A nanobody against a GDSL-like lipase/acylhydrolase

The starting design is a 117-residue nanobody (VHH) that sits against helices and an adjoining loop of its target, a GDSL-like lipase/acylhydrolase family protein from Marinirhabdus gelatinilytica. All structures and binding outcomes here are computed, not measured.

Target sequence: MHKLDSKIWDKMILQENGQHAFENPREALASFNTYKAYFEGKPTQVYIFMTWAYEGHPEMTGALDSLYTQAAMENGLTKLPVGLGWRDVMATNPPFELLSADGVHPSMHGTYFSAAMLFEMISGQVVTNNPYTTPLNEEDAEVLKEFAHQAVLEHFN

Starting binder: EVQLVESGGGLVQTGGSLRLSCTASGSDANLFAMGWYRQVPGTQYELVAGILISGSARYEDSVKGRFTISRDNAKNTLYLQMNSLKPEDTGMYYCAGYNSRTYEKSWGQGTQVTVSS

Computed backbone of the complex, before any changes:
């Protein structure tokens, strides 16, 4: 909060810990409500970053989507439905994993995909027109950009 | 719900060709992603080729250059053109589809492909 008080930001992305949000949704909602009061009357556009399901826990996607939808609606915030895009990718049984070996944090592919969705949602530019593929091989990067674009069309706006 | 029906399997000699078809029917049959999967005896299912509603396609390494996936969204039909067939391509081939609006994944009944030496 002190650092936020020192500057006026054009855009802010807020994120709750995925396990905490899933296990304690009322506490997570209260945290988002606190930020509403701080940004009221400011020109800052505030987004909330919906995260993904952990390995072996596909039910987390629906639970997180419900929580973030409620938080967005109650606080006038914009939901970034990254976790829905993760579900779309994994439903096609790709040859790569979005989760790292710990089953919780993103792999390099998961990080790239999440960034691709964020790029399109925040910048308004179509991510499949963006040429950056590093650190992924070109084939995987192009596939993930296609998924990200389609997921933005299906789940954002 | 969506129903998927495969056709086009059969017996073919090494070096031959087959064309598989899969027609989606039912409510909301305009699927986000479709793909062909195969199972050889004693193995797990593997993705042979996948295609998004946009037409963006991907292939398993062993079939690149020999197989071509395509879809006709107006007819809700998925195709797999299989050329230069090898005995290791033998297996049951399944069509699968994913609906991003309902999160439902649908499977066909499978069609047998047998490549004789």
């Amino acid at each position: 909060m002190h650092k936020l008080d020192s500057k006026i930001w054009d855009k802010m992305i807020l994120q709750e810990n995925g396990q905490h949000a899933f296990e304690n949704p009322r506490e997570a909602l209260a945290s988002f409500n606190t930020y509403k009061a701080y940004f009221e009357g400011k020109p800052t556009q505030v987004y909330i970053f919906m995260t993904w399901a952990y390995e072996g826990h596909p039910e987390m996607t629906g639970a997180l989507d419900s929580l973030y939808t409620q938080a967005a609606m109650e606080n006038g915030l914009t939901k970034l439905p990254v976790g829905l895009g993760w579900r779309d990718v994994m439903a096609t049984n790709p040859p790569f994993e979005l989760l790292s070996a710990d089953g919780v944090h993103p792999s390099m592919h998961g990080t790239y995909f999440s960034a691709a969705m964020l790029f399109e949602m925040i910048s308004g530019q179509v991510v499949t027109n963006n040429p950056y593929t590093t650190p992924l091989n070109e084939e995987d990067a192009e596939v993930l950009k296609e998924f990200a674009h389609q997921a933005v069309l299906e789940h954002f706006n | 719900e969506v129903q998927l029906v495969e056709s086009g399997g059969g017996l073919v000699q090494t070096g031959g060709s087959l064309r598989l078809s899969c027609t989606a029917s039912g409510s909301d049959a305009n699927l986000f992603a479709m793909g062909w999967y195969r199972q050889v005896p004693g193995t797990q299912y593997e993705l042979v080729a996948g295609i998004l509603i946009s037409g963006s396609a991907r292939y398993e390494d062993s079939v690149k250059g020999r197989f071509t996936i395509s879809r006709d969204n107006a007819k809700n039909t998925l195709y797999l053109q299989m050329n230069s067939l090898k005995p290791e391509d033998t297996g049951m081939y399944y069509c699968a589809g994913y609906n991003s609006r309902t999160y439902e994944k649908s499977w066909g009944q499978g069609t047998q492909v047998t490549v004789s030496s």

Numbering is sequential along each chain, with no antibody scheme. The binder's CDR1 rests Phe32 between target Asp88 and Phe147, CDR2 lies along target Val143, Glu146 and Phe147, and CDR3 reaches target Arg87, Asp88, Ala91 and Glu154. From the binder's framework, Tyr37 meets target Thr92 and Asn93, and Lys64 forms a salt bridge with target Glu139. Each design mutates the parent, meaning the best binder so far.

Design 1. Q: Binder Ile53 grazes target Gln150, and Ser100 hydrogen-bonds to target Glu154. Is the p.Ile53Arg/p.Ser100Ala variant predicted to be a weaker or stronger partner? A: Much stronger, it appears, and it becomes the parent. Arg53 forms a salt bridge with target Glu154, against which Ala100 now packs. Charge pairing plausibly helps, though the mutations are not separated here.

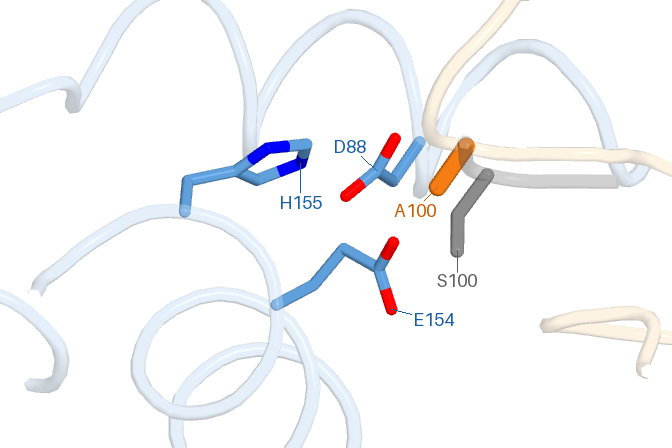
The p.Ser100Ala site, with the old side chain gray, the new one orange, and target Asp88, Glu154 and His155 blue. These views use one predicted model apiece and draw its polar contacts as dashes; some don't hold up in repeat predictions, and the text doesn't count them.

Design 2. Q: Binder Ser54 hydrogen-bonds to target Glu146 and touches Gln150, while binder Tyr98 hydrogen-bonds to target Asp88 and touches Ala91. Does p.Ser54Trp/p.Tyr98Arg disrupt predicted association? A: Yes, severely, so the parent stays. No reliable bound arrangement emerges, leaving no contacts to explain the result. Tryptophan may crowd the helix, or the tyrosine ring may be missed.

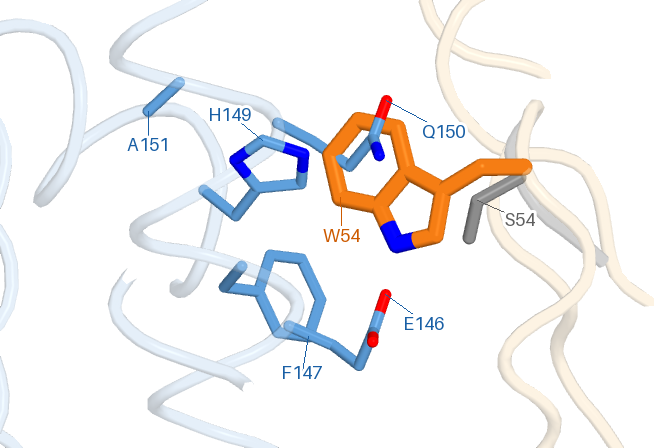
The p.Ser54Trp site, overlaid on the parent's pose, near target Glu146, His149 and Gln150.

Design 3. Q: Binder Ser54 still holds its hydrogen bond to target Glu146. Does p.Ser54Ile leave predicted affinity intact? A: No, it drops, and serine is retained. Ile54 lies against target Glu146, His149 and Gln150, and its backbone hydrogen-bonds to that glutamine. The added packing apparently cannot replace a hydroxyl paired with a carboxylate.

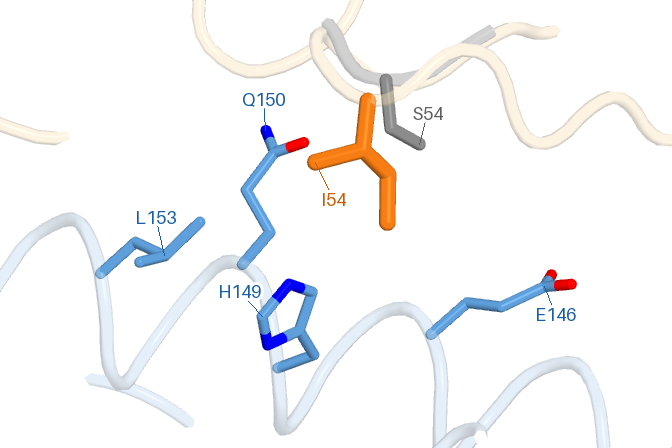
The p.Ser54Ile site with target Glu146, His149, Gln150 and Leu153.

Design 4. Q: Binder Phe32 nestles among target Asp88, Phe147, Gln150, Ala151 and Glu154, and binder Lys105 hydrogen-bonds to the backbone of target Ala91. Which word fits the modelled binding of p.Phe32Leu/p.Lys105Ala, stronger or weaker? A: Weaker, by a wide margin, and neither mutation is kept. The variant cannot be placed with confidence. Losing the broad ring, the backbone bond or both could be responsible.

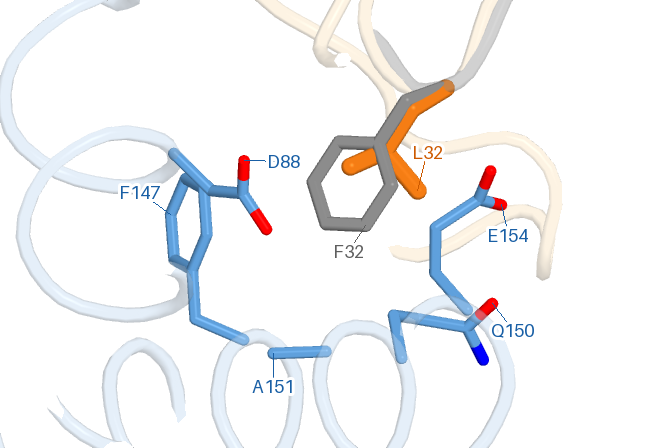
The p.Phe32Leu site, overlaid on the parent's pose, near target Asp88, Phe147 and Gln150.

Design 5. Q: Binder Leu52 presses against target Glu146 and Phe147. Does p.Leu52Asp impair predicted binding? A: Yes, greatly, and the parent stands. There is no trustworthy pose to inspect, but aspartate would remove a hydrophobic partner from target Phe147 and bring negative charge toward Glu146.

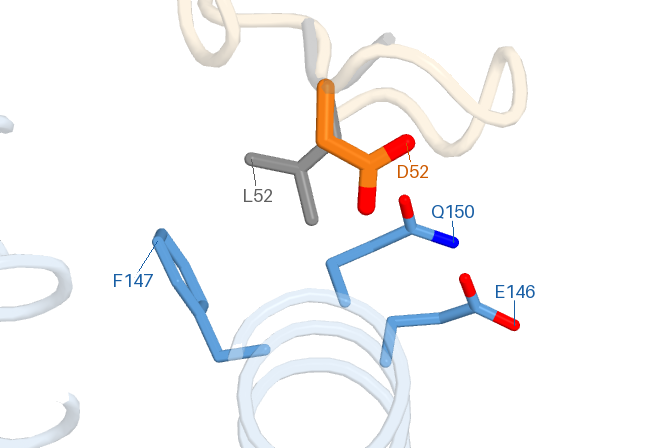
The p.Leu52Asp site, overlaid on the parent's pose, near target Glu146, Phe147 and Gln150.

Design 6. Q: Binder Ser56 touches target Glu146, and Ala100 touches target Glu154. Should I expect p.Ser56Leu/p.Ala100Ser to leave binding intact, or change it? A: Expect a large change for the worse, so the pair is dropped. The binder shifts: Leu56 meets target Glu146, Phe147 and Gln150, Ser100 has no lasting partner, and Phe32 trades target Phe147, Gln150 and Ala151 for Arg87. Leucine may be too long to fit the parent's pose.

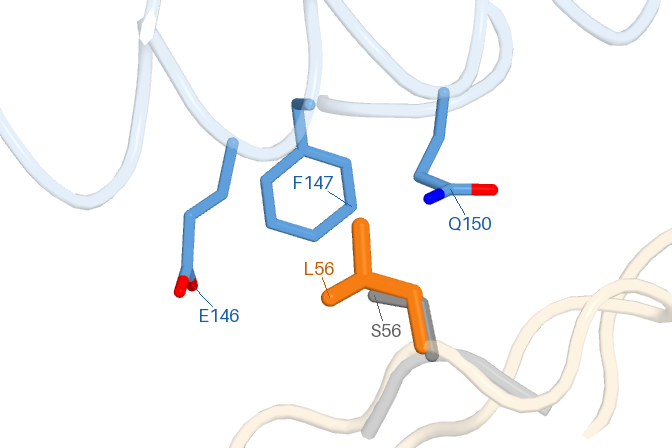
The p.Ser56Leu site, with the parent overlaid on the new pose, near target Glu146, Phe147 and Gln150.

Design 7. Q: Binder Phe32 spans from target Asp88 to Phe147, Gln150, Ala151 and Glu154. Is the p.Phe32Ile variant a weaker or stronger partner? A: Far weaker, by prediction, and phenylalanine stays. Ile32 reaches only target Gln150. Hydrophobicity alone seems insufficient where a flat ring can bridge the helices.

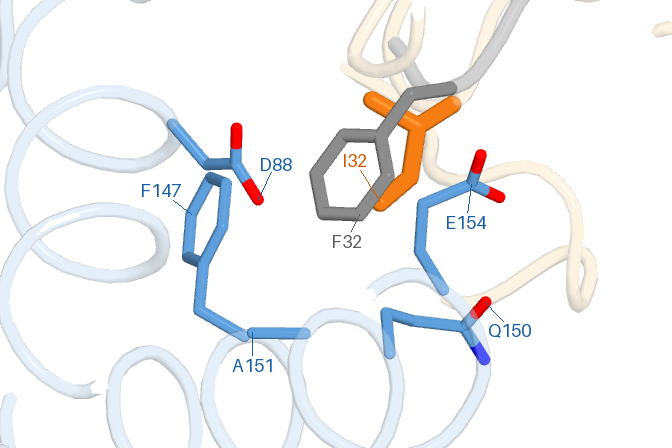
The p.Phe32Ile site with target Asp88, Phe147, Gln150, Ala151 and Glu154.

Design 8. Q: Binder Leu52 rests on target Glu146 and Phe147, and binder Arg58 hydrogen-bonds to the backbone of target Thr92. Does p.Leu52Ile/p.Arg58His disrupt modelled association? A: Yes, badly, and the parent is unchanged. Ile52 keeps leucine's partners, but His58 loses the backbone bond and leans on target Pro95. Binder Arg53 also loses its salt bridge, suggesting that the disturbance spreads.

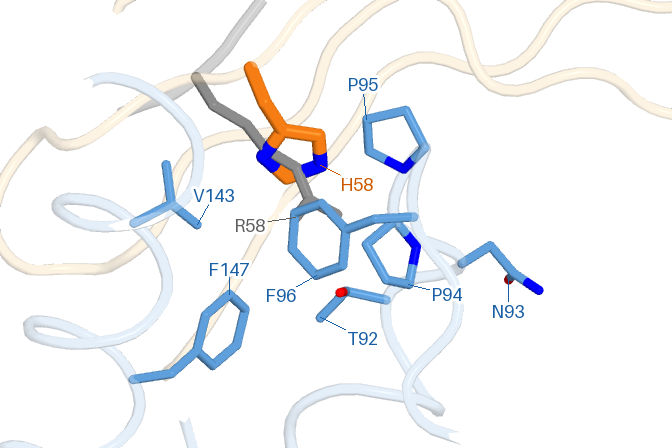
The p.Arg58His site in the double mutant, with target Thr92, Pro94 and Pro95.

Design 9. Q: The parent retains the bond from Arg58 to the backbone of target Thr92. Does p.Arg58His alone leave computed affinity intact? A: No, it falls, and arginine remains. His58 contacts target Val143 and Phe147 but seems too short to make that bond, while binder Asp61 comes near the like-charged target Glu139. The loss is smaller than in design 8, implying that Ile52 adds harm there.

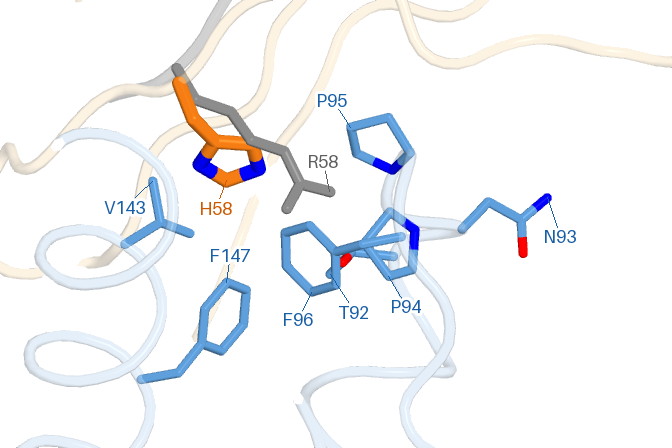
The p.Arg58His site with target Thr92, Val143 and Phe147.

Design 10. Q: Binder Tyr103 lies against target Arg87. Which word fits the predicted binding of p.Tyr103His, stronger or weaker? A: Stronger, and this design becomes the parent. His103 lies against the same arginine, so the contacts do not explain the gain.

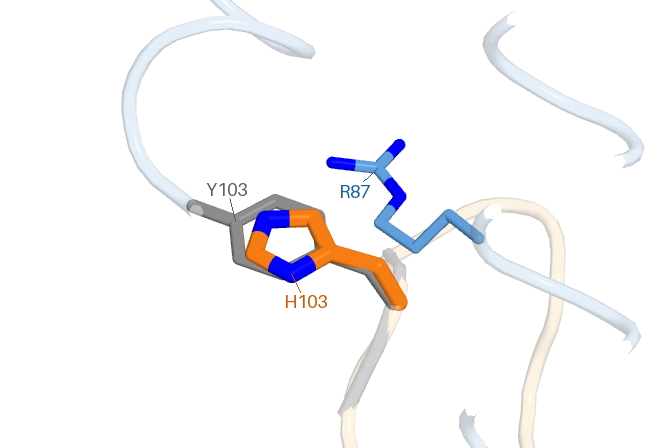
The p.Tyr103His site with target Arg87.

Design 11. Q: Binder Arg58 hydrogen-bonds to the backbone of target Thr92 and touches Pro94. Does p.Arg58Lys impair modelled binding? A: Yes, sharply, and lysine is not kept. Lys58 merely brushes target Thr92 through Pro95, and binder Lys105 loses a hydrogen bond to target Asn93. Positive charge alone apparently cannot hold this loop.

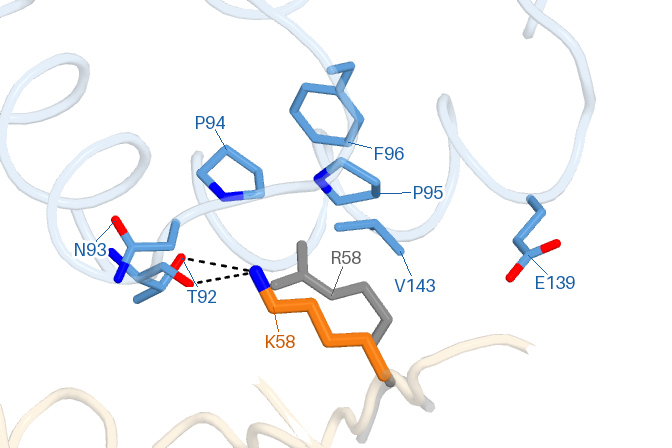
The p.Arg58Lys site with target Thr92, Asn93, Pro94 and Pro95.

Design 12. Q: Binder Ser56 touches target Glu146, and Arg58 engages target Thr92 and Pro94. Should I expect p.Ser56Val/p.Arg58Tyr to leave binding intact, or change it? A: Expect a change for the better, and both mutations carry forward. Val56 contacts target Val143 and Glu146. Tyr58 preserves the backbone bond to target Thr92 while covering Pro94, Pro95, Val143 and Phe147. Fuller packing of this nonpolar patch probably helps, though neither mutation can be credited alone.

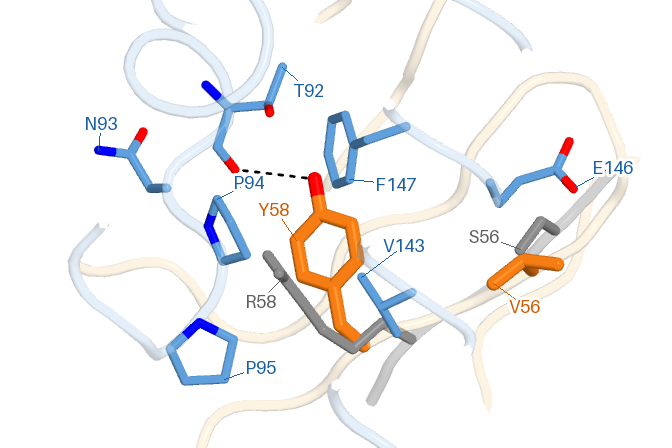
The p.Ser56Val/p.Arg58Tyr sites with target Thr92, Pro94, Pro95, Val143, Glu146 and Phe147.

Design 13. Q: Binder Phe32 now contacts target Asp88, Phe147 and Gln150, while binder Arg53 only skims target Gln150 and Glu154. Is the p.Phe32Gly/p.Arg53Ile variant predicted to be a weaker or stronger partner? A: Weaker, it appears, and the parent holds. Gly32 makes no persistent contact, Ile53 grazes target Gln150, and binder Tyr58 loses its bond to the target backbone. The missing ring is a likely contributor, given design 7.

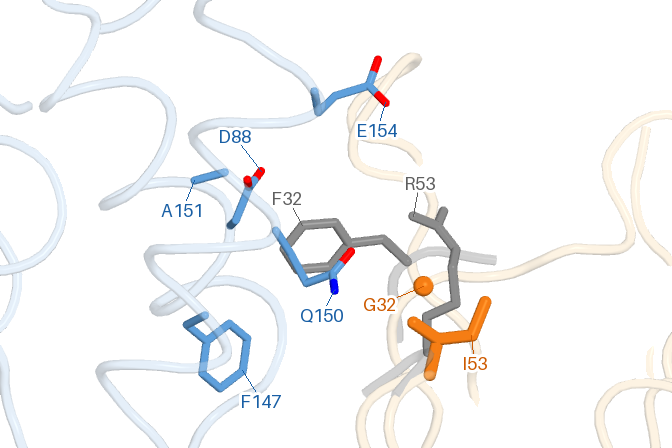
The p.Phe32Gly/p.Arg53Ile sites with target Asp88, Phe147, Gln150 and Glu154.

Design 14. Q: Binder Leu52 sits on target Glu146 and Phe147, and binder Lys105 hydrogen-bonds to target Asn93 and the Ala91 backbone. Does p.Leu52Tyr/p.Lys105Val disrupt predicted association? A: Yes, heavily, and both are discarded. No dependable pose shows why. Tyrosine may overfill leucine's space, and valine cannot make lysine's side-chain hydrogen bonds.

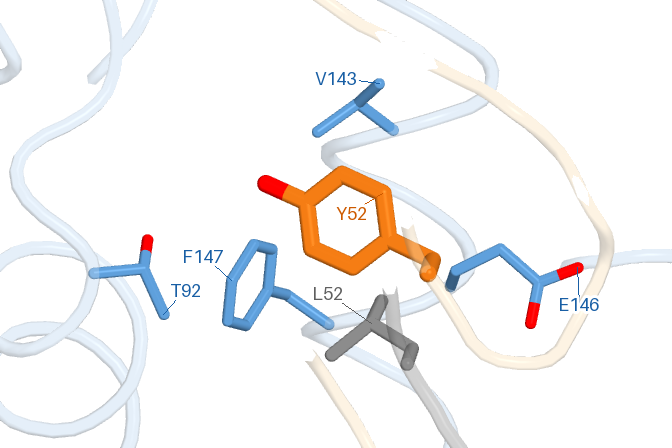
The p.Leu52Tyr site with target Thr92, Val143, Glu146 and Phe147.

Design 15. Q: Binder Ala100 rests against target Glu154. Does p.Ala100Ser impair predicted binding? A: No, it is about the same, and the parent stays. Ser100 keeps the contact and adds a hydrogen bond, which may only replace one to water. This tolerance points toward Arg53 for the gain in design 1 and Leu56 for the loss in design 6, although the backgrounds differ.

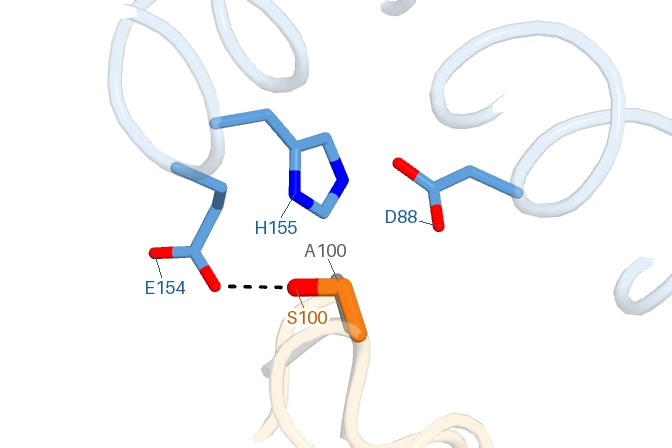
The p.Ala100Ser site with target Asp88, Glu154 and His155.

The best overall is design 12, which carries p.Ile53Arg/p.Ser56Val/p.Arg58Tyr/p.Ser100Ala/p.Tyr103His. It is predicted to bind far better than the starting design, and its interface is modelled with confidence.

Final binder: EVQLVESGGGLVQTGGSLRLSCTASGSDANLFAMGWYRQVPGTQYELVAGILRSGVAYYEDSVKGRFTISRDNAKNTLYLQMNSLKPEDTGMYYCAGYNARTHEKSWGQGTQVTVSS

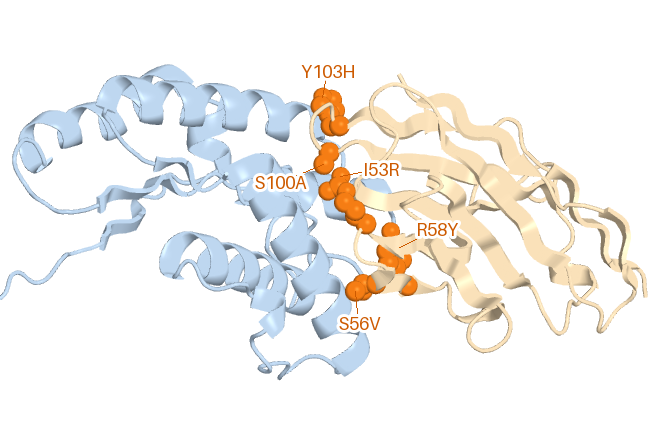
The whole final complex, with the target pale blue, the binder pale orange, and side chains that differ from the start as orange spheres.

The predictions favor a binder that surrounds target Phe147 with well-fitted side chains: an aromatic ring at binder position 32, leucine at 52, and valine at 56 together with tyrosine at 58. Position 58 appears to need a hydrogen bond to the backbone of target Thr92, which arginine and tyrosine supply and histidine and lysine do not.

Around that core, they favor a small hydroxyl at binder position 54 for target Glu146, histidine over tyrosine at 103, and probably arginine at 53, although its salt bridge does not persist. Alanine and serine serve about equally at 100. Binder Tyr98 and Lys105 make hydrogen bonds that seem worth preserving, but neither is tested alone. The changes to avoid, by these predictions, are removing the ring at 32, adding negative charge or a different shape at 52, adding bulk at 54, and probably placing a side chain as long as leucine at 56.